The target was a DUF4913 domain-containing protein from an unclassified Streptomyces. Its site comprised helical segments and adjoining loops, with aromatic and aliphatic side chains interspersed among glycines and prolines.

Target sequence: MEGPAYAQTLRQLTLWTHHVLLPVYGREVTSTAPWCSRWWEHPEAVAQLHGLWLAWGDLTGPGSGMAGPANWHRDYLGPVMNSLRDPMGPFAGCKPGGHRAKEVPPVDAKDPFGPPPGPPPA

Starting sequence of the 65-residue helical minibinder: QSLEERVVALARAMLREMGRSPEKLEKVVSYIREAGRQGDEVMLYPLYRTFSFPYAEALEERRRQ

Predicted starting complex, target first:
């Protein structure tokens, strides 16, 4: 995603997360239910929260059915927040003031399909 | 009476009953007010749905007693 569009989307997601999601649904942070105060530095969390936000708009917005809010709470909010707050999840190892970036799993140098043409930009 | 005012009232009722701090109430209310100021009916409707379903209805019933 290009810089201005990404930055604008992240800003809107952050406003929703900080002004709606966490004030309404946020719970106490514990070692068994972690939450990183710098959640936007976890790409997996950004992706999951972005999906949750889009589902919120779809299931509670104009044209949605009367069951939409219940479906969102049961089918999206619950599973996403449980996944993010899992002791083994994306926020594992993060402490107040101590964000810990996670590394991706290693991949063999020899790809069975061959390397892509040219190296990616840095 | 406006949708914005209705949503603010529902949000206050719900969050106060949940015991949320004034700071958290202010964050939610400011988000609703900004959506209203921009004339963003599309955004106000999800906020309405978030705060009107069934918890807000229970609070309104209690107020009538």
């Amino acid at each position: 995603m290009e810089g201005p569009a990404y930055a604008q989307t992240l800003r809107q997601l952050t406003l929703w997360t900080h002004h709606v999601l966490l004030p309404v649904y946020g719970r106490e942070v514990t070692s068994t239910a972690p939450w990183c105060s710098r959640w936007w530095e976890h790409p997996e969390a950004v992706a999951q929260l972005h999906g949750l936000w889009l589902a919120w708009g779809d299931l509670t917005g104009p044209g949605s059915g009367m069951a939409g809010p219940a479906n969102w709470h049961r089918d999206y909010l619950g599973p996403v927040m449980n996944s993010l707050r899992d002791p083994m999840g994306p926020f594992a190892g993060c402490k107040p003031g101590g964000h810990r970036a996670k590394e991706v799993p290693p991949v063999d140098a020899k790809d069975p399909f061959g390397p892509p043409p040219g190296p990616p930009p840095a | 009476q406006s949708l914005e005012e209705r949503v603010v009232a529902l949000a206050r009722a719900m969050l106060r009953e949940m015991g949320r701090s004034p700071e958290k109430l202010e964050k939610v209310v400011s988000y609703i007010r900004e959506a209203g100021r921009q004339g963003d009916e599309v955004m106000l409707y999800p906020l309405y749905r978030t705060f009107s379903f069934p918890y807000a209805e229970a609070l309104e019933e209690r107020r009538r007693q």

All structures and outcomes were computed rather than measured, with each effect drawn from a comparison of predicted interfaces. Every mutant was made from, and judged against, the best design so far, called the incumbent. The first incumbent was the starting design, which could not be placed reliably on the target.

The V42T+P46L mutant was predicted to be better able to bind the target. It adopted a defined pose in which L46, on binder helix 3, rested against target W56, G57, T60 and G61, while binder T42 only grazed target P62. Replacing a proline may have steadied the helix as well as supplying a packing side chain, although neither mutation was tested alone. Both were carried forward.

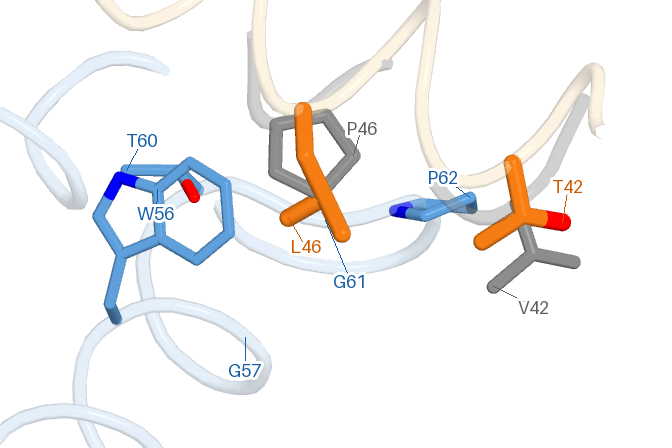
V42T+P46L is shown with old side chains in gray, new ones in orange, and target W56, G57, T60, G61 and P62 in blue. In every panel, a dashed line is a polar contact in that particular model; a bond that most other predictions lack is treated as absent in the text.

Mutant L47M+R49F behaved as a severely compromised binder in the predictions and was discarded. On helix 3 of the incumbent, L47 lay against target W56, while R49 packed against target T60 and P69 and hydrogen-bonded to target S64 and the backbone of T60 and G65. The mutant had no reliable pose. A phenylalanine side chain cannot form those bonds, a plausible cause, though L47M may have contributed.

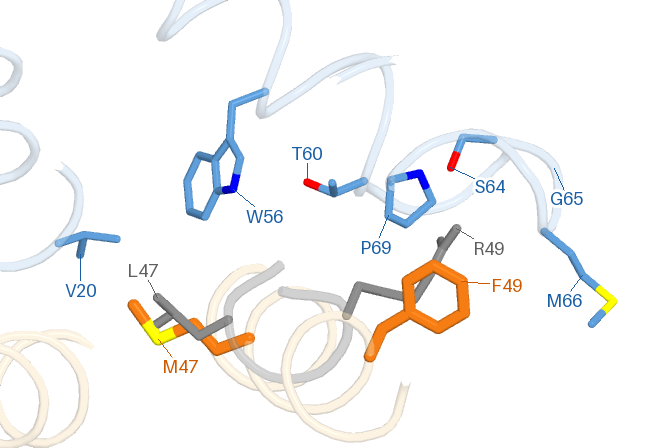
L47M+R49F is laid onto the earlier pose, near target W56, T60, S64, G65 and P69.

The computed change in binding for V28T was a large decrease. V28, on binder helix 2, had packed against target P23, and with threonine the binder could no longer be placed with confidence. The two side chains are similar in shape, suggesting that a hydroxyl in place of a methyl was poorly tolerated at this nonpolar contact. Valine stayed.

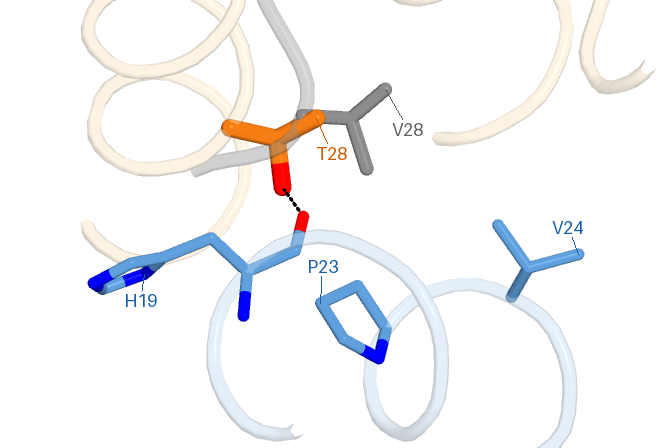
V28T is shown with target H19, P23 and V24.

L47V+R49W was, by prediction, probably a much worse binder. No dependable pose remained to support the contact of binder L47 with target W56 or the hydrogen bonds of binder R49. Valine is shorter than leucine and less suited to helices, and tryptophan lacks arginine's flexible, donor-rich tip, so either mutation could have been responsible. Neither was kept.

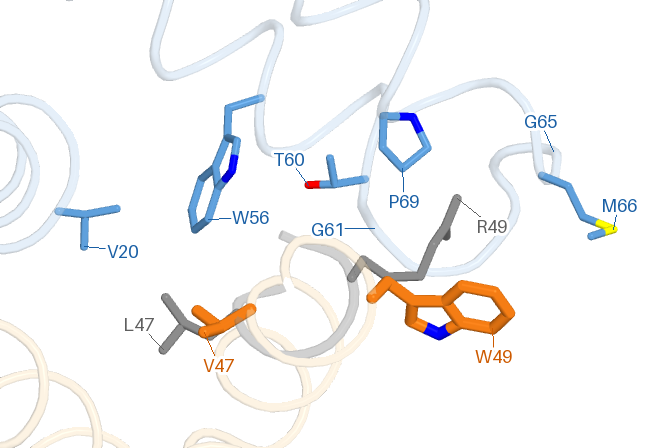
L47V+R49W is laid onto the earlier pose, near target V20, W56, T60, G65 and P69.

With V28N, predicted binding weakened sharply. As with threonine, a polar group replaced the hydrocarbon that had met target P23, and the pose became uncertain. Together, these mutants suggested that binder position 28 needed a hydrophobic side chain. The incumbent stood.

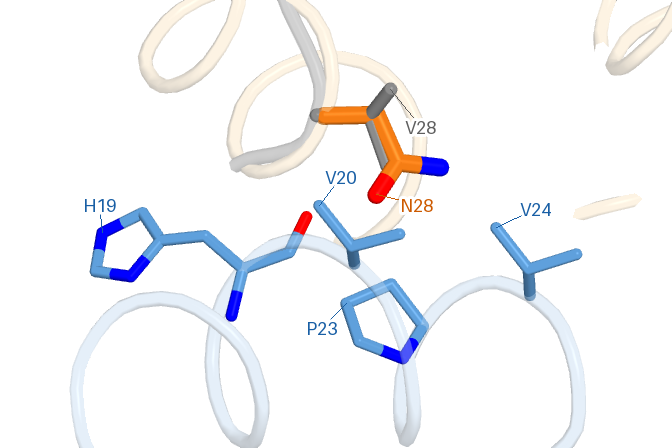
V28N is laid onto the earlier pose, near target H19, V20, P23 and V24.

Benchmarked against the incumbent, L46N ranked higher for predicted binding and was adopted. Leucine had offered only packing, whereas asparagine stayed against target W56 and hydrogen-bonded to target T60 and the backbone of G57 and T60. Elsewhere, binder S30 and the backbone of K27 gained hydrogen bonds to target H19, while binder R49 lost its bond to the target T60 backbone. A small amide probably suited the accessible backbone of this glycine-containing stretch.

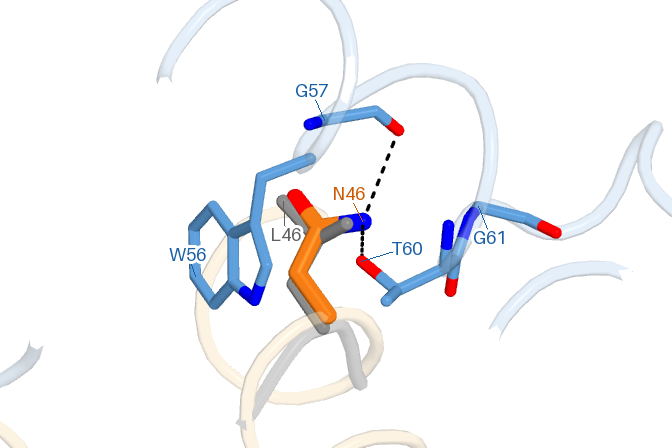
L46N is shown with target W56, G57, T60 and G61.

R20V was expected to leave the binder less able to bind the target. R20, in the loop between binder helices 1 and 2, had hydrogen-bonded to the backbone of target P23 and V24, whereas valine merely brushed P23. The bonds from binder K27 and S30 to target H19 also disappeared. Arginine's reach and donor groups appeared to matter here, and it was retained.

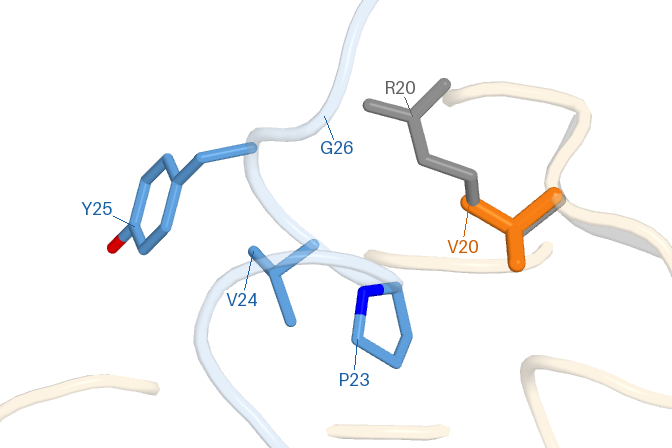
R20V is shown with target P23, V24, Y25 and G26.

Mutant R20Q+R49E was modelled as a compromised binder and was set aside. Binder Q20 kept the backbone bond to target P23 but not to V24. Binder E49 retained only packing against target T60, losing P69 and the bonds to G61, S64 and G65, probably in part because a carboxylate cannot donate to backbone carbonyls. Packing also shifted along all three binder helices, and the decline could not be assigned to either mutation.

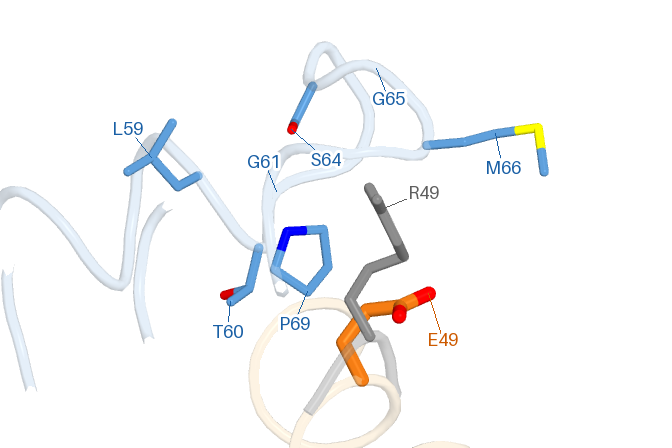
R49E is shown with target T60, G61, S64, G65 and P69.

For F53Y, the predicted change in binding was an increase. F53, on binder helix 3, had made no persistent contact with the target, while tyrosine settled against target P69 and A70. No hydrogen bond to the target appeared, so the benefit probably came from ring packing, although the contacts did not reveal why the hydroxyl encouraged it. This mutant became the incumbent.

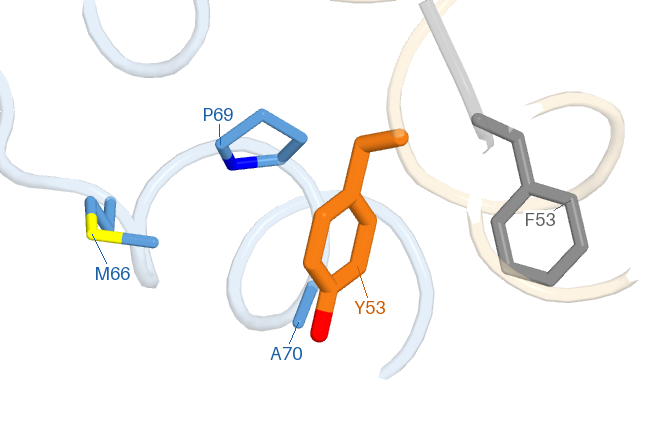
F53Y is shown with target M66, P69 and A70.

K27Y was probably a neutral change for modelled binding. On binder helix 2, K27 had packed against target H19 and hydrogen-bonded to it through its own backbone. Tyrosine preserved the packing without the bond, suggesting that this bond was dispensable. The incumbent was unchanged.

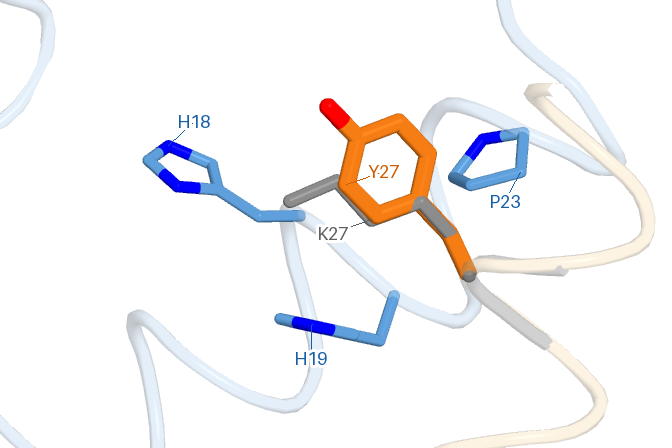
K27Y is shown with target H18, H19 and P23.

With R20L+Y31L, computed binding weakened greatly, and the pair was rejected. Binder R20 had bonded to the backbone of target P23, V24 and G26, but leucine scarcely reached P23. Y31, on binder helix 2, had spanned target L15, W16, H19 and V20, whereas leucine met only H19. Binder V28 also lost contact with target P23. The fall exceeded that for R20V, hinting that the broad aromatic ring mattered too, though Y31L was not isolated.

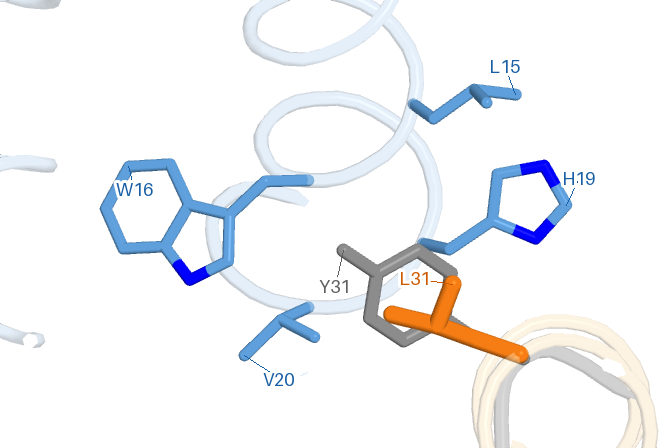
Y31L is shown with target L15, W16, H19 and V20.

Compared with the incumbent, L15M ranked about equally for predicted binding. The binder's L15, on helix 1, had touched target V24, and the longer methionine reached target P23 as well. The added contact brought no evident benefit, so either hydrophobic side chain seemed adequate. Leucine was kept.

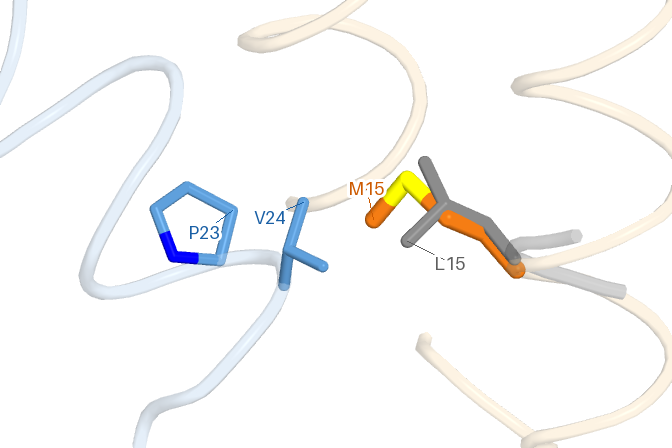
Binder L15M is shown with target P23 and V24.

L47E+R49P was predicted to leave the binder far less able to bind the target. The mutant had no credible pose. Glutamate put a charge where binder L47 had met target W56, while proline removed the hydrogen-bonding side chain of binder R49 and may have distorted helix 3. These effects could not be separated, and both mutations were dropped.

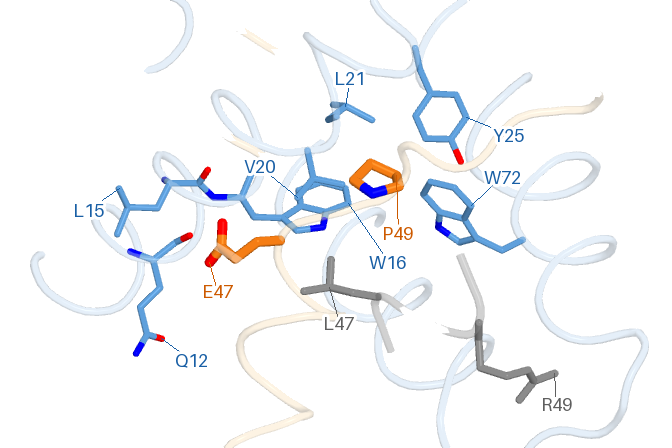
L47E+R49P is laid onto the earlier pose, with target L15, W16, V20, Y25 and W72 drawn.

Mutant K27A behaved as a binder equivalent to the incumbent in the predictions. Alanine still touched target H19, although the backbone hydrogen bond was again lost. Since lysine, tyrosine and alanine performed alike, neither size nor charge seemed important at binder position 27. The mutation was not adopted.

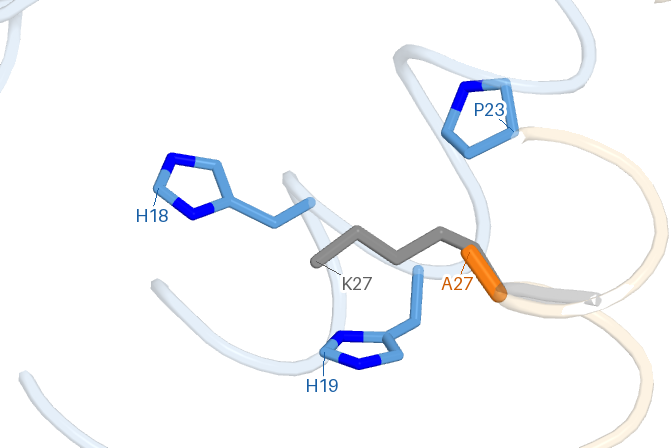
K27A is shown with target H18, H19 and P23.

The modelled effect of N46D+R49K on binding was a large decrease. Binder D46 kept its packing and a bond to target T60, but exchanged backbone bonds to target G57 and T60 for bonding to G61. Binder K49 kept its packing and bonded to target S64, but no longer to the G61 and G65 backbone. Aspartate lacks asparagine's donor group and lysine lacks arginine's branched tip, so either conservative swap may have matched this backbone poorly. The incumbent remained.

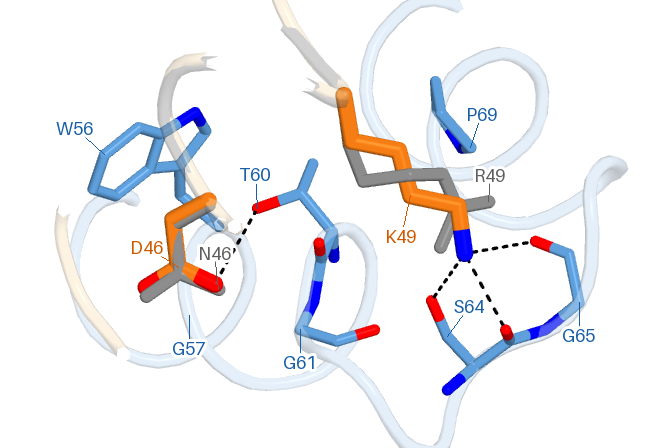
N46D+R49K is shown with target W56, G57, T60, G61, S64, G65 and P69.

K27Y+P54A emerged from the prediction as a much better binder and was carried forward. Binder Y27 again lay against target H19. On binder helix 3, P54 had packed against target H73, whereas alanine only skimmed target Y25 and H73. Binder L47 and F51 gained packing against target V20, binder N46 moved its backbone bonding from target G57 and T60 to G61, and binder R20 lost its bond to target P23. Because K27Y alone had been neutral, the gain pointed to P54A, by itself or together with Y27. Removing the proline may have let helix 3 seat more favorably.

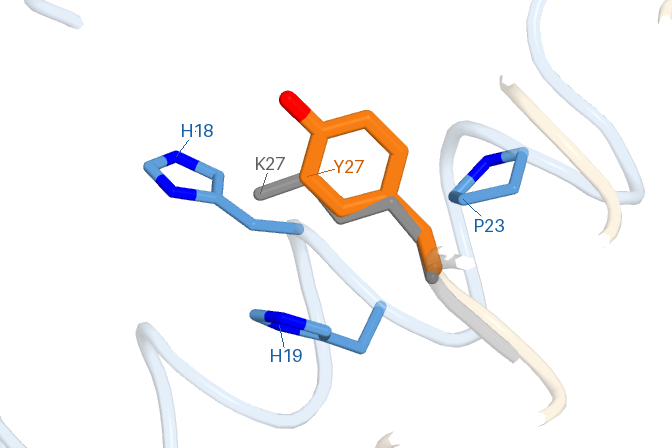
K27Y, from K27Y+P54A, is shown with target H18, H19 and P23.

This mutant was the best design overall, differing from the start by K27Y+V42T+P46N+F53Y+P54A. It had a confidently modelled interface and ranked far above the starting design for predicted binding.

Final sequence: QSLEERVVALARAMLREMGRSPEKLEYVVSYIREAGRQGDETMLYNLYRTFSYAYAEALEERRRQ

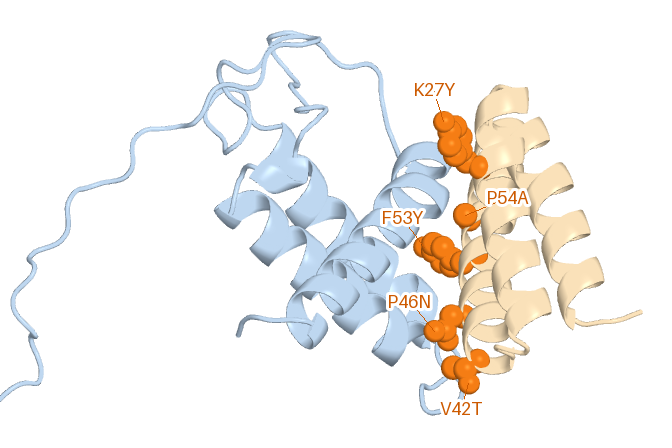
The final complex is shown with the target in pale blue, the binder in pale orange, and side chains that differ from the start as orange spheres.

Overall, the predictions favored a binder that combined hydrophobic packing with hydrogen bonds to the target backbone. Nonpolar V28 met target P23, aromatic Y31 covered target L15, W16, H19 and V20, and binder M14, L15 and M18 gathered around target V24. On binder helix 3, hydrophobic M43, L47 and F51 covered target W56 and V20, T50 hydrogen-bonded to target W56, and tyrosine at position 53 lay against target P69, A70 and H73. Backbone recognition favored a neutral amide at binder position 46 and arginine at positions 20 and 49, although R49 was only ever changed alongside another residue.

Binder position 27 tolerated varied side chains, and position 15 accepted methionine. The predictions argued against polar residues at binder position 28 and aliphatic ones at 20. On the less direct evidence of paired mutations, they also disfavored replacing Y31, L47 or R49, placing an acid at 46, and leaving prolines at positions 46 and 54 of helix 3.